An isoleucine sits on a loop of the target, where side chains from both the second and third helices of the starting binder gather around it. The target is Brevican core protein-like from oysters (Ostreidae), possibly a single domain of it, and the binder is a 63-residue minibinder.

Target sequence: MACKLPVHALIFVFTFTICTGQGCHHGWLAFKDKCYMISDMRESWPTASSYCLSYHGKLAEPTSVEEQAFLSHHLQRHYYWIGISDVIVEDQWIYSSTQHSLLFKNWRHGQPDGESDENCALMDGYSQGLWRDYNCHIGERFICEMAMEESSSQSHILG

Starting binder: MTLEEFEEIVSELIKFLEKNGEETDELKKFLEKLKKDGKVTRIQIEFIMSVTTFQALKAAEKQ

Backbone model:
Amino acid sequence: MACKLPVHALIFVFTFTICTGQGCHHGWLAFKDKCYMISDMRESWPTASSYCLSYHGKLAEPTSVEEQAFLSHHLQRHYYWIGISDVIVEDQWIYSSTQHSLLFKNWRHGQPDGESDENCALMDGYSQGLWRDYNCHIGERFICEMAMEESSSQSHILG
Amino acid sequence: MTLEEFEEIVSELIKFLEKNGEETDELKKFLEKLKKDGKVTRIQIEFIMSVTTFQALKAAEKQ
């Protein structure tokens, strides 16, 4: 139930917000200021990316050891696409959303060992989330991330 | 979509990212090679369209 009344709504919004404390879509994982979806479905890298975009998110772009450890803990023994590739310039691995060079690397030993047709990165759930390069057209599971809902577009009010 | 239309999309993406203070070196290298070779792969097109869509969505959220 949502409360949209003037001053009394502000009081209810405060109380309701404390009671619910939610910032992620149902079934998504929360970690720090982000929400993550670890898919059961398999898609090519571009299709997986489009799927994440439909939630106004992106393929996960790990930037720290802590984020990587969190994600690794939640993987099953499958491959999971992430938002890192060298598609536009071979051997230059970048974050897809910002085009920046990697701030953090978690490559499996000997990776990327890229043939010219392995331009997308995945987390290897068989190796506790270590990264490897792989053919972007192969259907694999994937991880979406998005910023946790902050405030301006969302109000939860108990009447 | 023609190769010329795609080159324009890449060029506009570069201008947009520069305006926002983002890195564009790799995209500029890509655009130069694209113009020289006149070739692009399907995955490269999909990549550029995905980045463009993400940036458009982020810009709309700031408004």

That isoleucine is the target's I88, met by the binder's E26, L27, F30 and F47. Binder helix 3 also runs along the target helix bearing W45, P46 and L53, and ends near the target's H56. All structures and outcomes here reflect how a predictive model sees the interface, and none comes from an experiment.

## Design 1: L57E

With L57E in helix 3, predicted affinity decreases. The leucine only grazes the target's L53 and H56, while the glutamate hydrogen bonds to H56. That bond may not repay the cost of bringing a charge near a partly nonpolar surface. The starting binder remains the baseline.

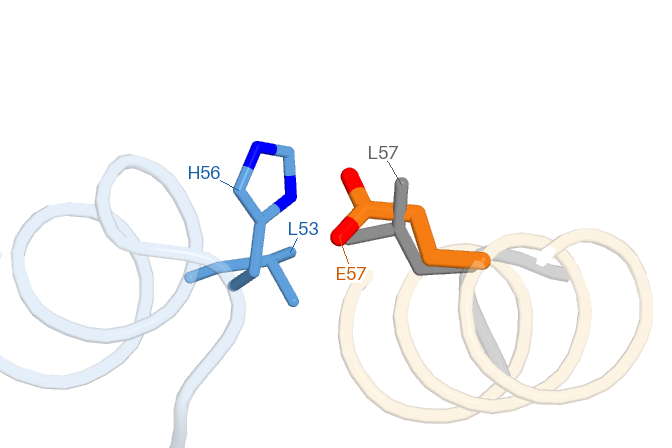
L57E beside target L53 and H56, with the old side chain gray, the new one orange and the target's residues blue. Here and below, any dashes link polar atoms that lie close in one sampled model; the text follows the consensus of the predictions, so the two can differ.

## Design 2: E46L and E61I

Together, E46L and E61I are predicted to weaken binding greatly. Leucine 46 rests on the target's P46 as the glutamate did. At the end of helix 3, isoleucine 61 lies against target H56 and E150 but gives up the hydrogen bond to H56. That loss may matter, though the two substitutions cannot be separated here.

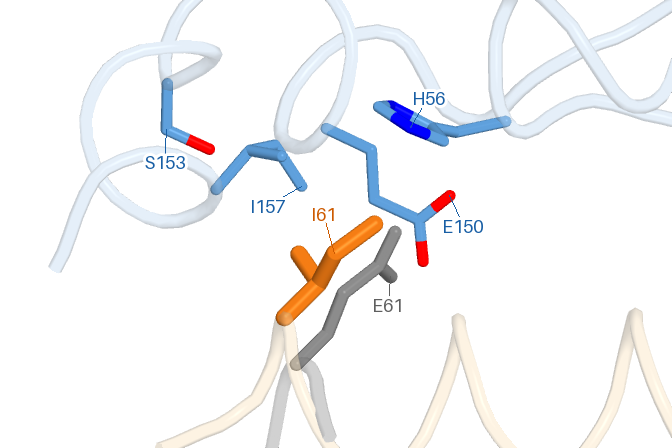
E61I with target H56, E150, S153 and I157.

## Design 3: E26A

Predicted affinity increases with E26A in helix 2. The glutamate lay across the target's I88, V89 and Q92, whereas alanine touches only I88, and binder K29 gains a hydrogen bond to Q92. Taking a carboxylate off a greasy loop plausibly helps, even though binder E61 now sits near the like charge of target E150. E26A joins the baseline.

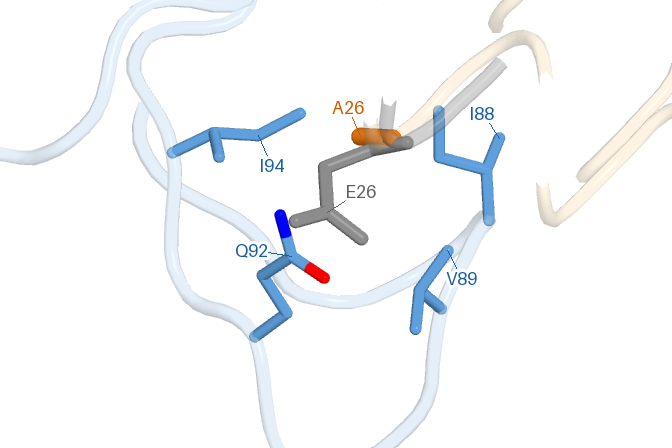
E26A with target I88, V89, Q92 and I94.

## Design 4: K29Y and I48R

Combining K29Y with I48R sharply decreases predicted affinity. In the baseline, K29 touches target V89 and bonds to Q92, while I48 brushes target I88. The variant cannot be placed reliably, so its contacts offer no explanation. Losing the lysine's bond and putting a charge near a hydrophobic patch are both possible causes.

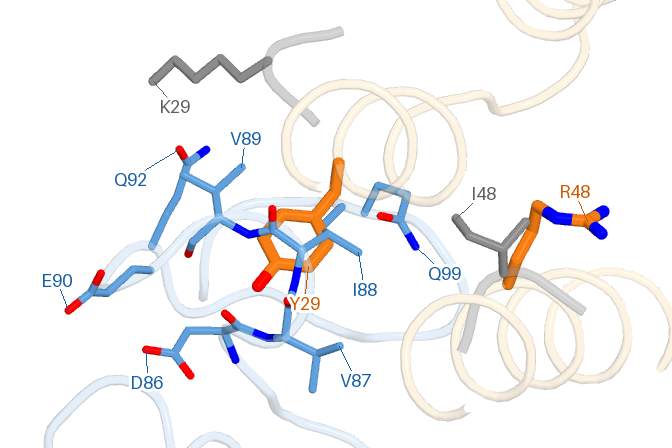
I48R and K29Y, overlaid on the baseline pose, near target V87, I88, V89 and Q92.

## Design 5: F54T and L57S

The helix 3 pair F54T and L57S is predicted to weaken binding. F54 covered the target's L53, G57, K58 and S97, but threonine scarcely reaches L53, and serine 57 lets go of target H56. Binder T53 also loses target L53, and binder Q55 its bond to the S97 backbone. Shrinking both side chains seems to loosen this end of the helix.

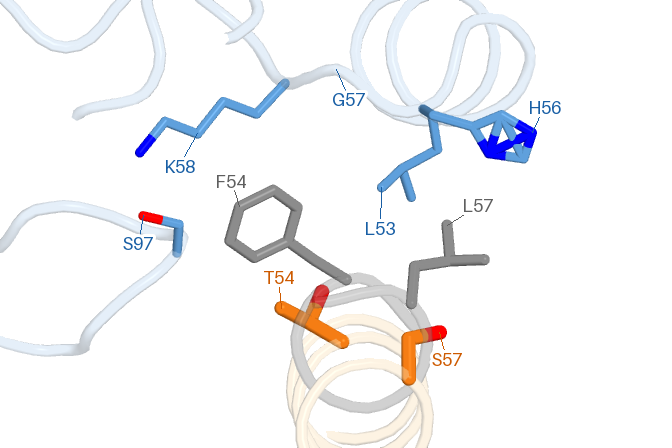
F54T and L57S with target L53, H56, G57, K58 and S97.

## Design 6: E22M and F54S

E22M with F54S leaves predicted affinity about the same. In the binder's loop, methionine trades a hydrogen bond to target H100 for faint contact with S97 and T98. Serine 54 loses most of the ring's packing, and binder Q55 again loses its backbone bond, while binder E23 gains contact with target Q99. The contacts do not explain why these losses cost so little. Neither substitution is kept.

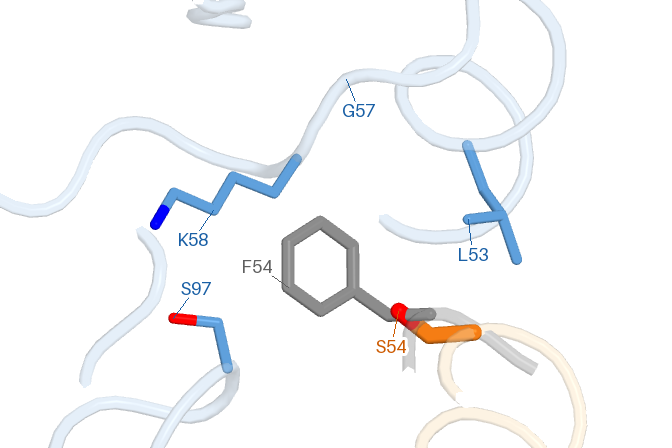
F54S with target L53, G57, K58 and S97.

## Design 7: A26M and F30I

A large decrease in predicted affinity follows A26M and F30I in helix 2. Methionine reaches beyond target I88 to V89, Q92 and I94, and isoleucine 30 still meets I88. However, the binder shifts, its L27 leaves I88, and its K29 loses the bond to Q92. New hydrogen bonds from helix 3 to target T47 and S50 apparently do not make up for the disturbed fit.

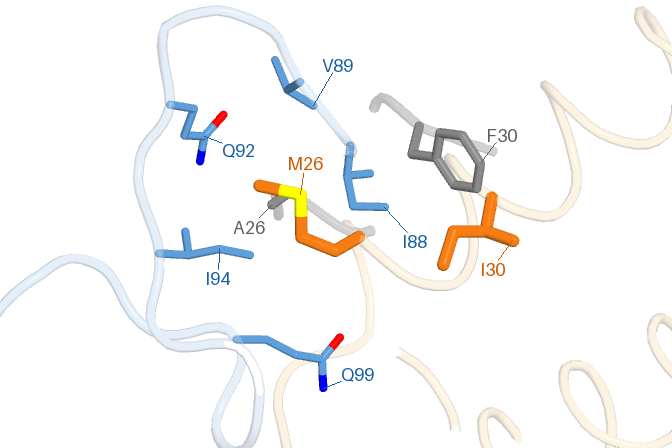
A26M and F30I with target I88, V89, Q92, I94 and Q99.

## Design 8: F30Q

On its own, F30Q is predicted to weaken binding severely. The phenylalanine lay against target I88, and with glutamine the model finds no dependable binding arrangement. A polar amide is probably a poor replacement for a ring that covers a hydrophobic side chain and may also support the binder's own fold.

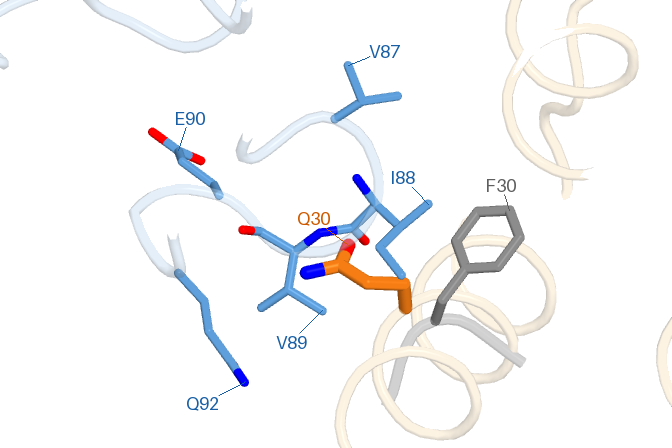
F30Q, overlaid on the baseline pose, near target V87, I88, V89, E90 and Q92.

## Design 9: E46I and L57E

Predicted affinity decreases steeply with E46I and L57E. Isoleucine 46 keeps the contact with target P46, and glutamate 57 replaces packing against target H56 with a hydrogen bond. Binder I43 gains target H137, but binder S50 loses its bond to target S49. L57E was already unfavorable on the earlier baseline, and a beta-branched residue at 46, generally a poorer fit for a helix, may add to the cost.

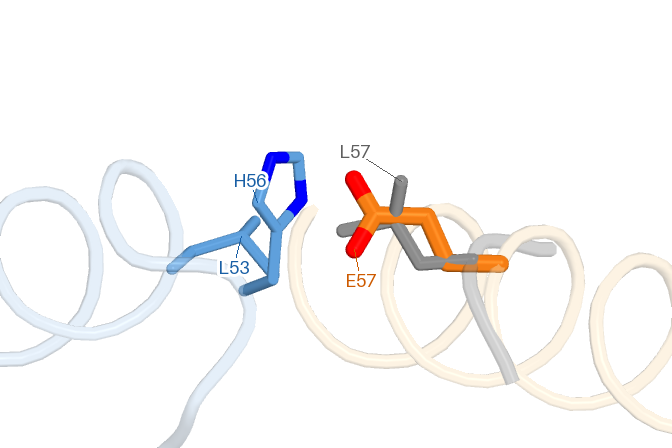
L57E with target L53 and H56.

## Design 10: Q44F

The helix 3 substitution Q44F greatly decreases predicted affinity. Glutamine both rests against target V87 and hydrogen bonds to its backbone, while the variant has no trustworthy placement. Phenylalanine cannot make that bond and may be too bulky here. Even a hydrophobic target residue can offer a polar partner through its backbone.

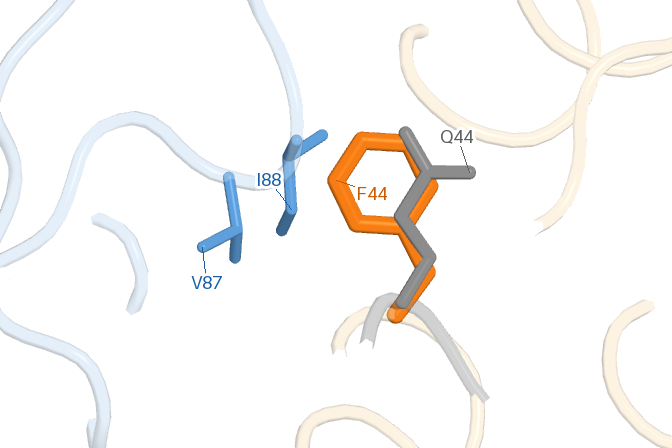
Q44F with target V87 and I88.

## Design 11: F47W

F47W makes little difference to predicted affinity. In the middle of helix 3, F47 sits among the target's W45, V87, I88, S96 and Q99. Tryptophan keeps most of these, exchanges Q99 for I94, and hydrogen bonds to S85 and S96. Losses elsewhere may offset this, as binder E23 releases the target's S101 backbone and binder L57 leaves H56. The baseline keeps F47.

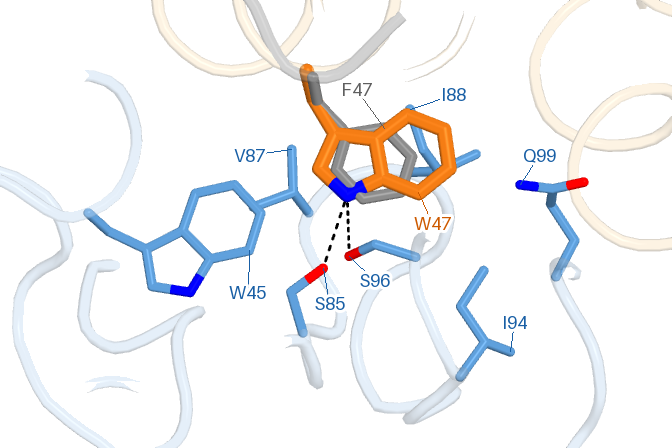
F47W among target W45, S85, V87, I88, I94, S96 and Q99.

## Design 12: F30L and E61H

Pairing F30L with E61H is predicted to weaken binding substantially. Leucine 30 still touches target I88, but the packing around it changes, with binder I48 gaining contact and L27 losing it. Histidine 61 stays against target E150 without the glutamate's like charge. That looks harmless, so the contacts alone do not account for the size of the drop.

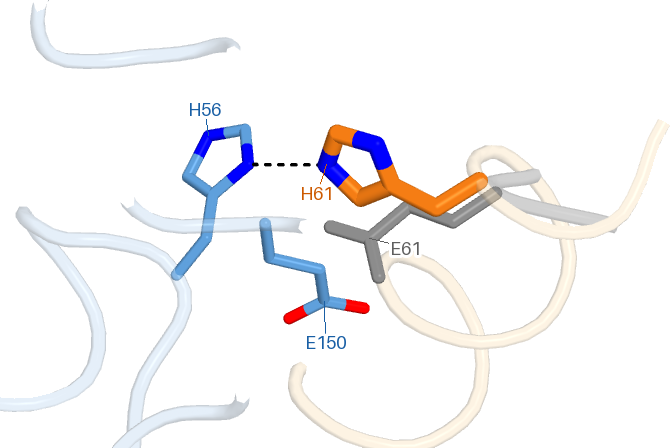
E61H with target H56 and E150.

## Design 13: I43F and E61K

With I43F and E61K, predicted affinity decreases sharply. Near the start of helix 3, phenylalanine keeps the isoleucine's contacts with target P46, V87 and C136 and adds W45, C120 and H137. Lysine 61 turns the repulsion with target E150 into a salt bridge. Both look attractive, yet binder E46 comes off P46, so the larger ring may be wedging the helix away. Neither substitution is tested alone.

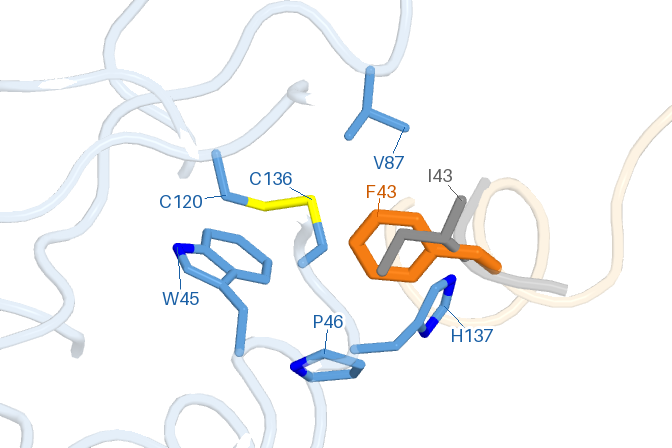
I43F with target W45, P46, V87, C120, C136 and H137.

## Design 14: F30L

F30L alone decreases predicted affinity. Leucine retains contact with target I88 and binder I48 joins in, but a smaller aliphatic side chain seems not to replace the broad ring. The decrease is milder than in design 12, which suggests that E61H added to the cost there.

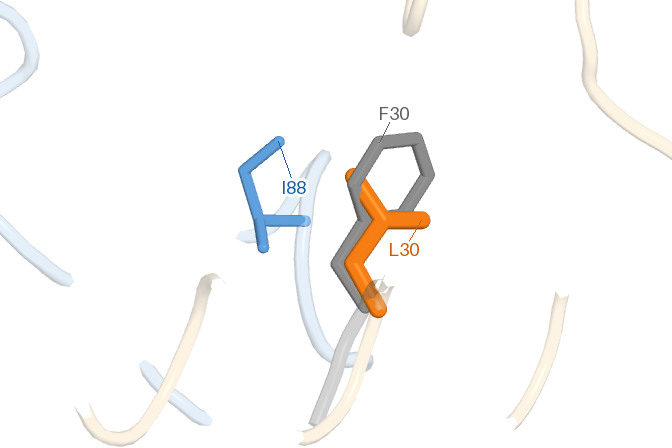
F30L with target I88.

## Design 15: E46V and F47I

Predicted affinity holds roughly steady with E46V and F47I. Valine stays on target P46, and isoleucine keeps W45, V87 and I88 while dropping S96 and Q99. Binder T41 gains a hydrogen bond to target E118 and binder I43 reaches W45, perhaps balancing the bonds lost by binder K29 and Q44. The baseline is unchanged.

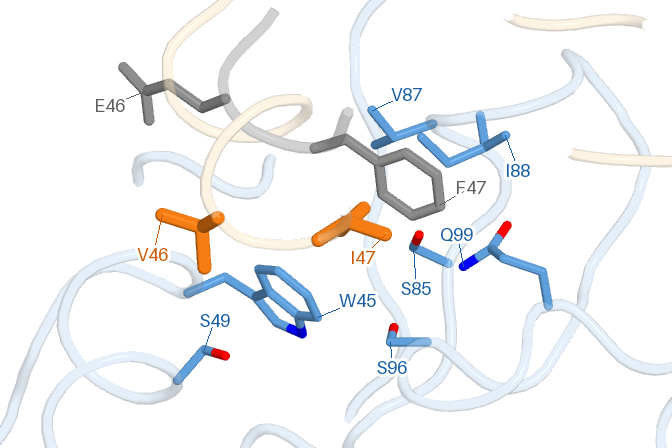
F47I and E46V with target W45, S49, V87, I88, S96 and Q99.

## Design 16: F47Y and F54Y

F47Y and F54Y together are predicted to strengthen binding. Tyrosine 47 keeps the ring against target W45, V87, I88 and S96, and now hydrogen bonds to Q99. Tyrosine 54 covers target L53, G57, K58 and S97 just as phenylalanine did. A hydroxyl at 47 plausibly suits a greasy pocket with a polar rim, though the gain belongs to the pair. Both enter the baseline.

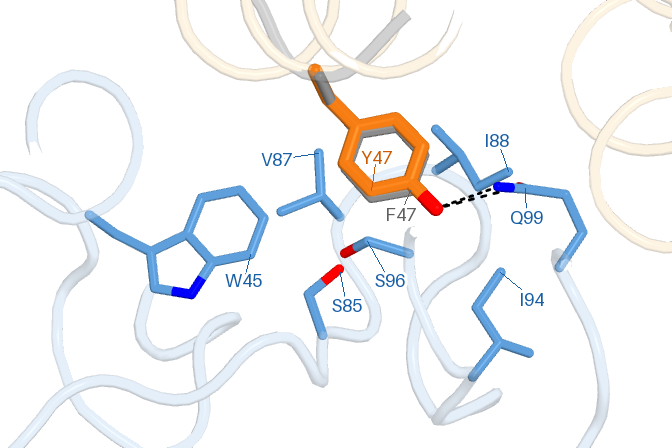
F47Y among target W45, S85, V87, I88, I94, S96 and Q99.

## Design 17: S50N and E61Y

With S50N and E61Y, predicted affinity increases. The binder's serine bonded to target S49, whereas the longer asparagine bonds to the target's P46 backbone and S50 and touches L53. Tyrosine 61 gives up a bond to target H56 but lies against E150 without charge repulsion. Binder I43 also gains target H137, while binder A26 leaves I88. Either substitution could be responsible, and both are carried forward.

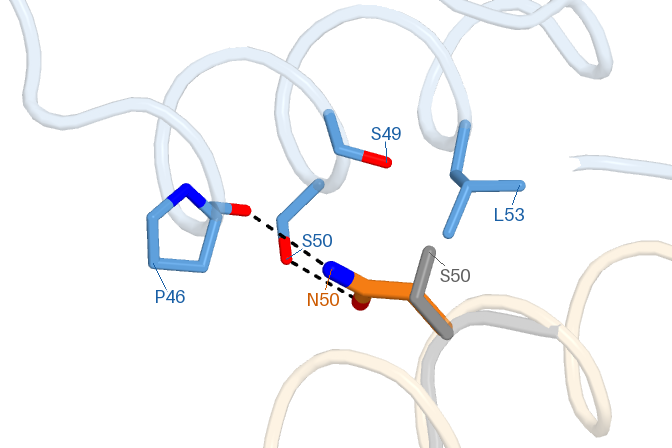
Binder S50N with target P46, S49, S50 and L53.

## Design 18: K29I and Y61R

K29I and Y61R leave predicted affinity essentially unchanged. Isoleucine 29 keeps contact with target V89 but cannot bond to Q92. Arginine 61 exchanges packing against target E150 for a hydrogen bond to the H56 backbone. The effects may be small or may cancel, and neither substitution is kept.

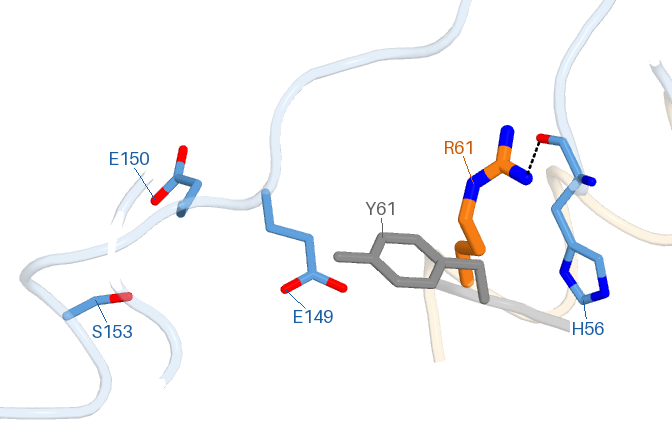
Y61R with target H56, E149, E150 and S153.

## What the target asks of a binder

The best design overall is design 17, which carries E26A, F47Y, S50N, F54Y and E61Y. Its predicted affinity is far higher than the starting binder's, and its interface is modelled with confidence.

Final binder: MTLEEFEEIVSELIKFLEKNGEETDALKKFLEKLKKDGKVTRIQIEYIMNVTTYQALKAAYKQ

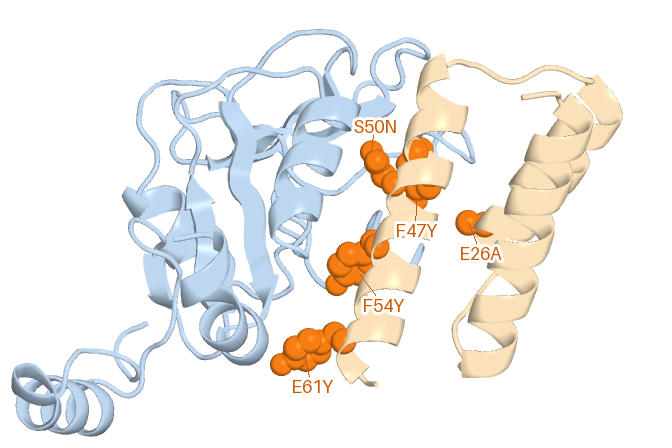
The final complex, with the target pale blue, the binder pale orange and the side chains that differ from the start as orange spheres.

The predictions favor a nonpolar cover over target I88, supplied by binder L27, F30 and Y47. Position 30 does best as phenylalanine among the residues tried, and nearby 26 does better as alanine than as glutamate. Binder Q44 is worth keeping, probably for its bond to the target's V87 backbone.

Along helix 3, the favored set is isoleucine at 43, tyrosines at 47 and 54, asparagine at 50 facing the target's helix, leucine at 57, and tyrosine at 61 beside target E150. The new residues in that set arrived in pairs, so their individual worth is uncertain. Position 47 also tolerates tryptophan, and 54 and 61 accept other residues in some combinations.

The predictions argue against a smaller or polar residue at 30, a bulky ring at 44 and glutamate at 57. Paired substitutions also cast doubt on phenylalanine at 43, leucine or isoleucine at 46, and arginine at 48. Extra contacts alone are a poor guide on this surface, where the favored designs preserve the hydrophobic center, add hydrogen bonds around it, and keep acidic side chains off the target's I88 and away from its E150.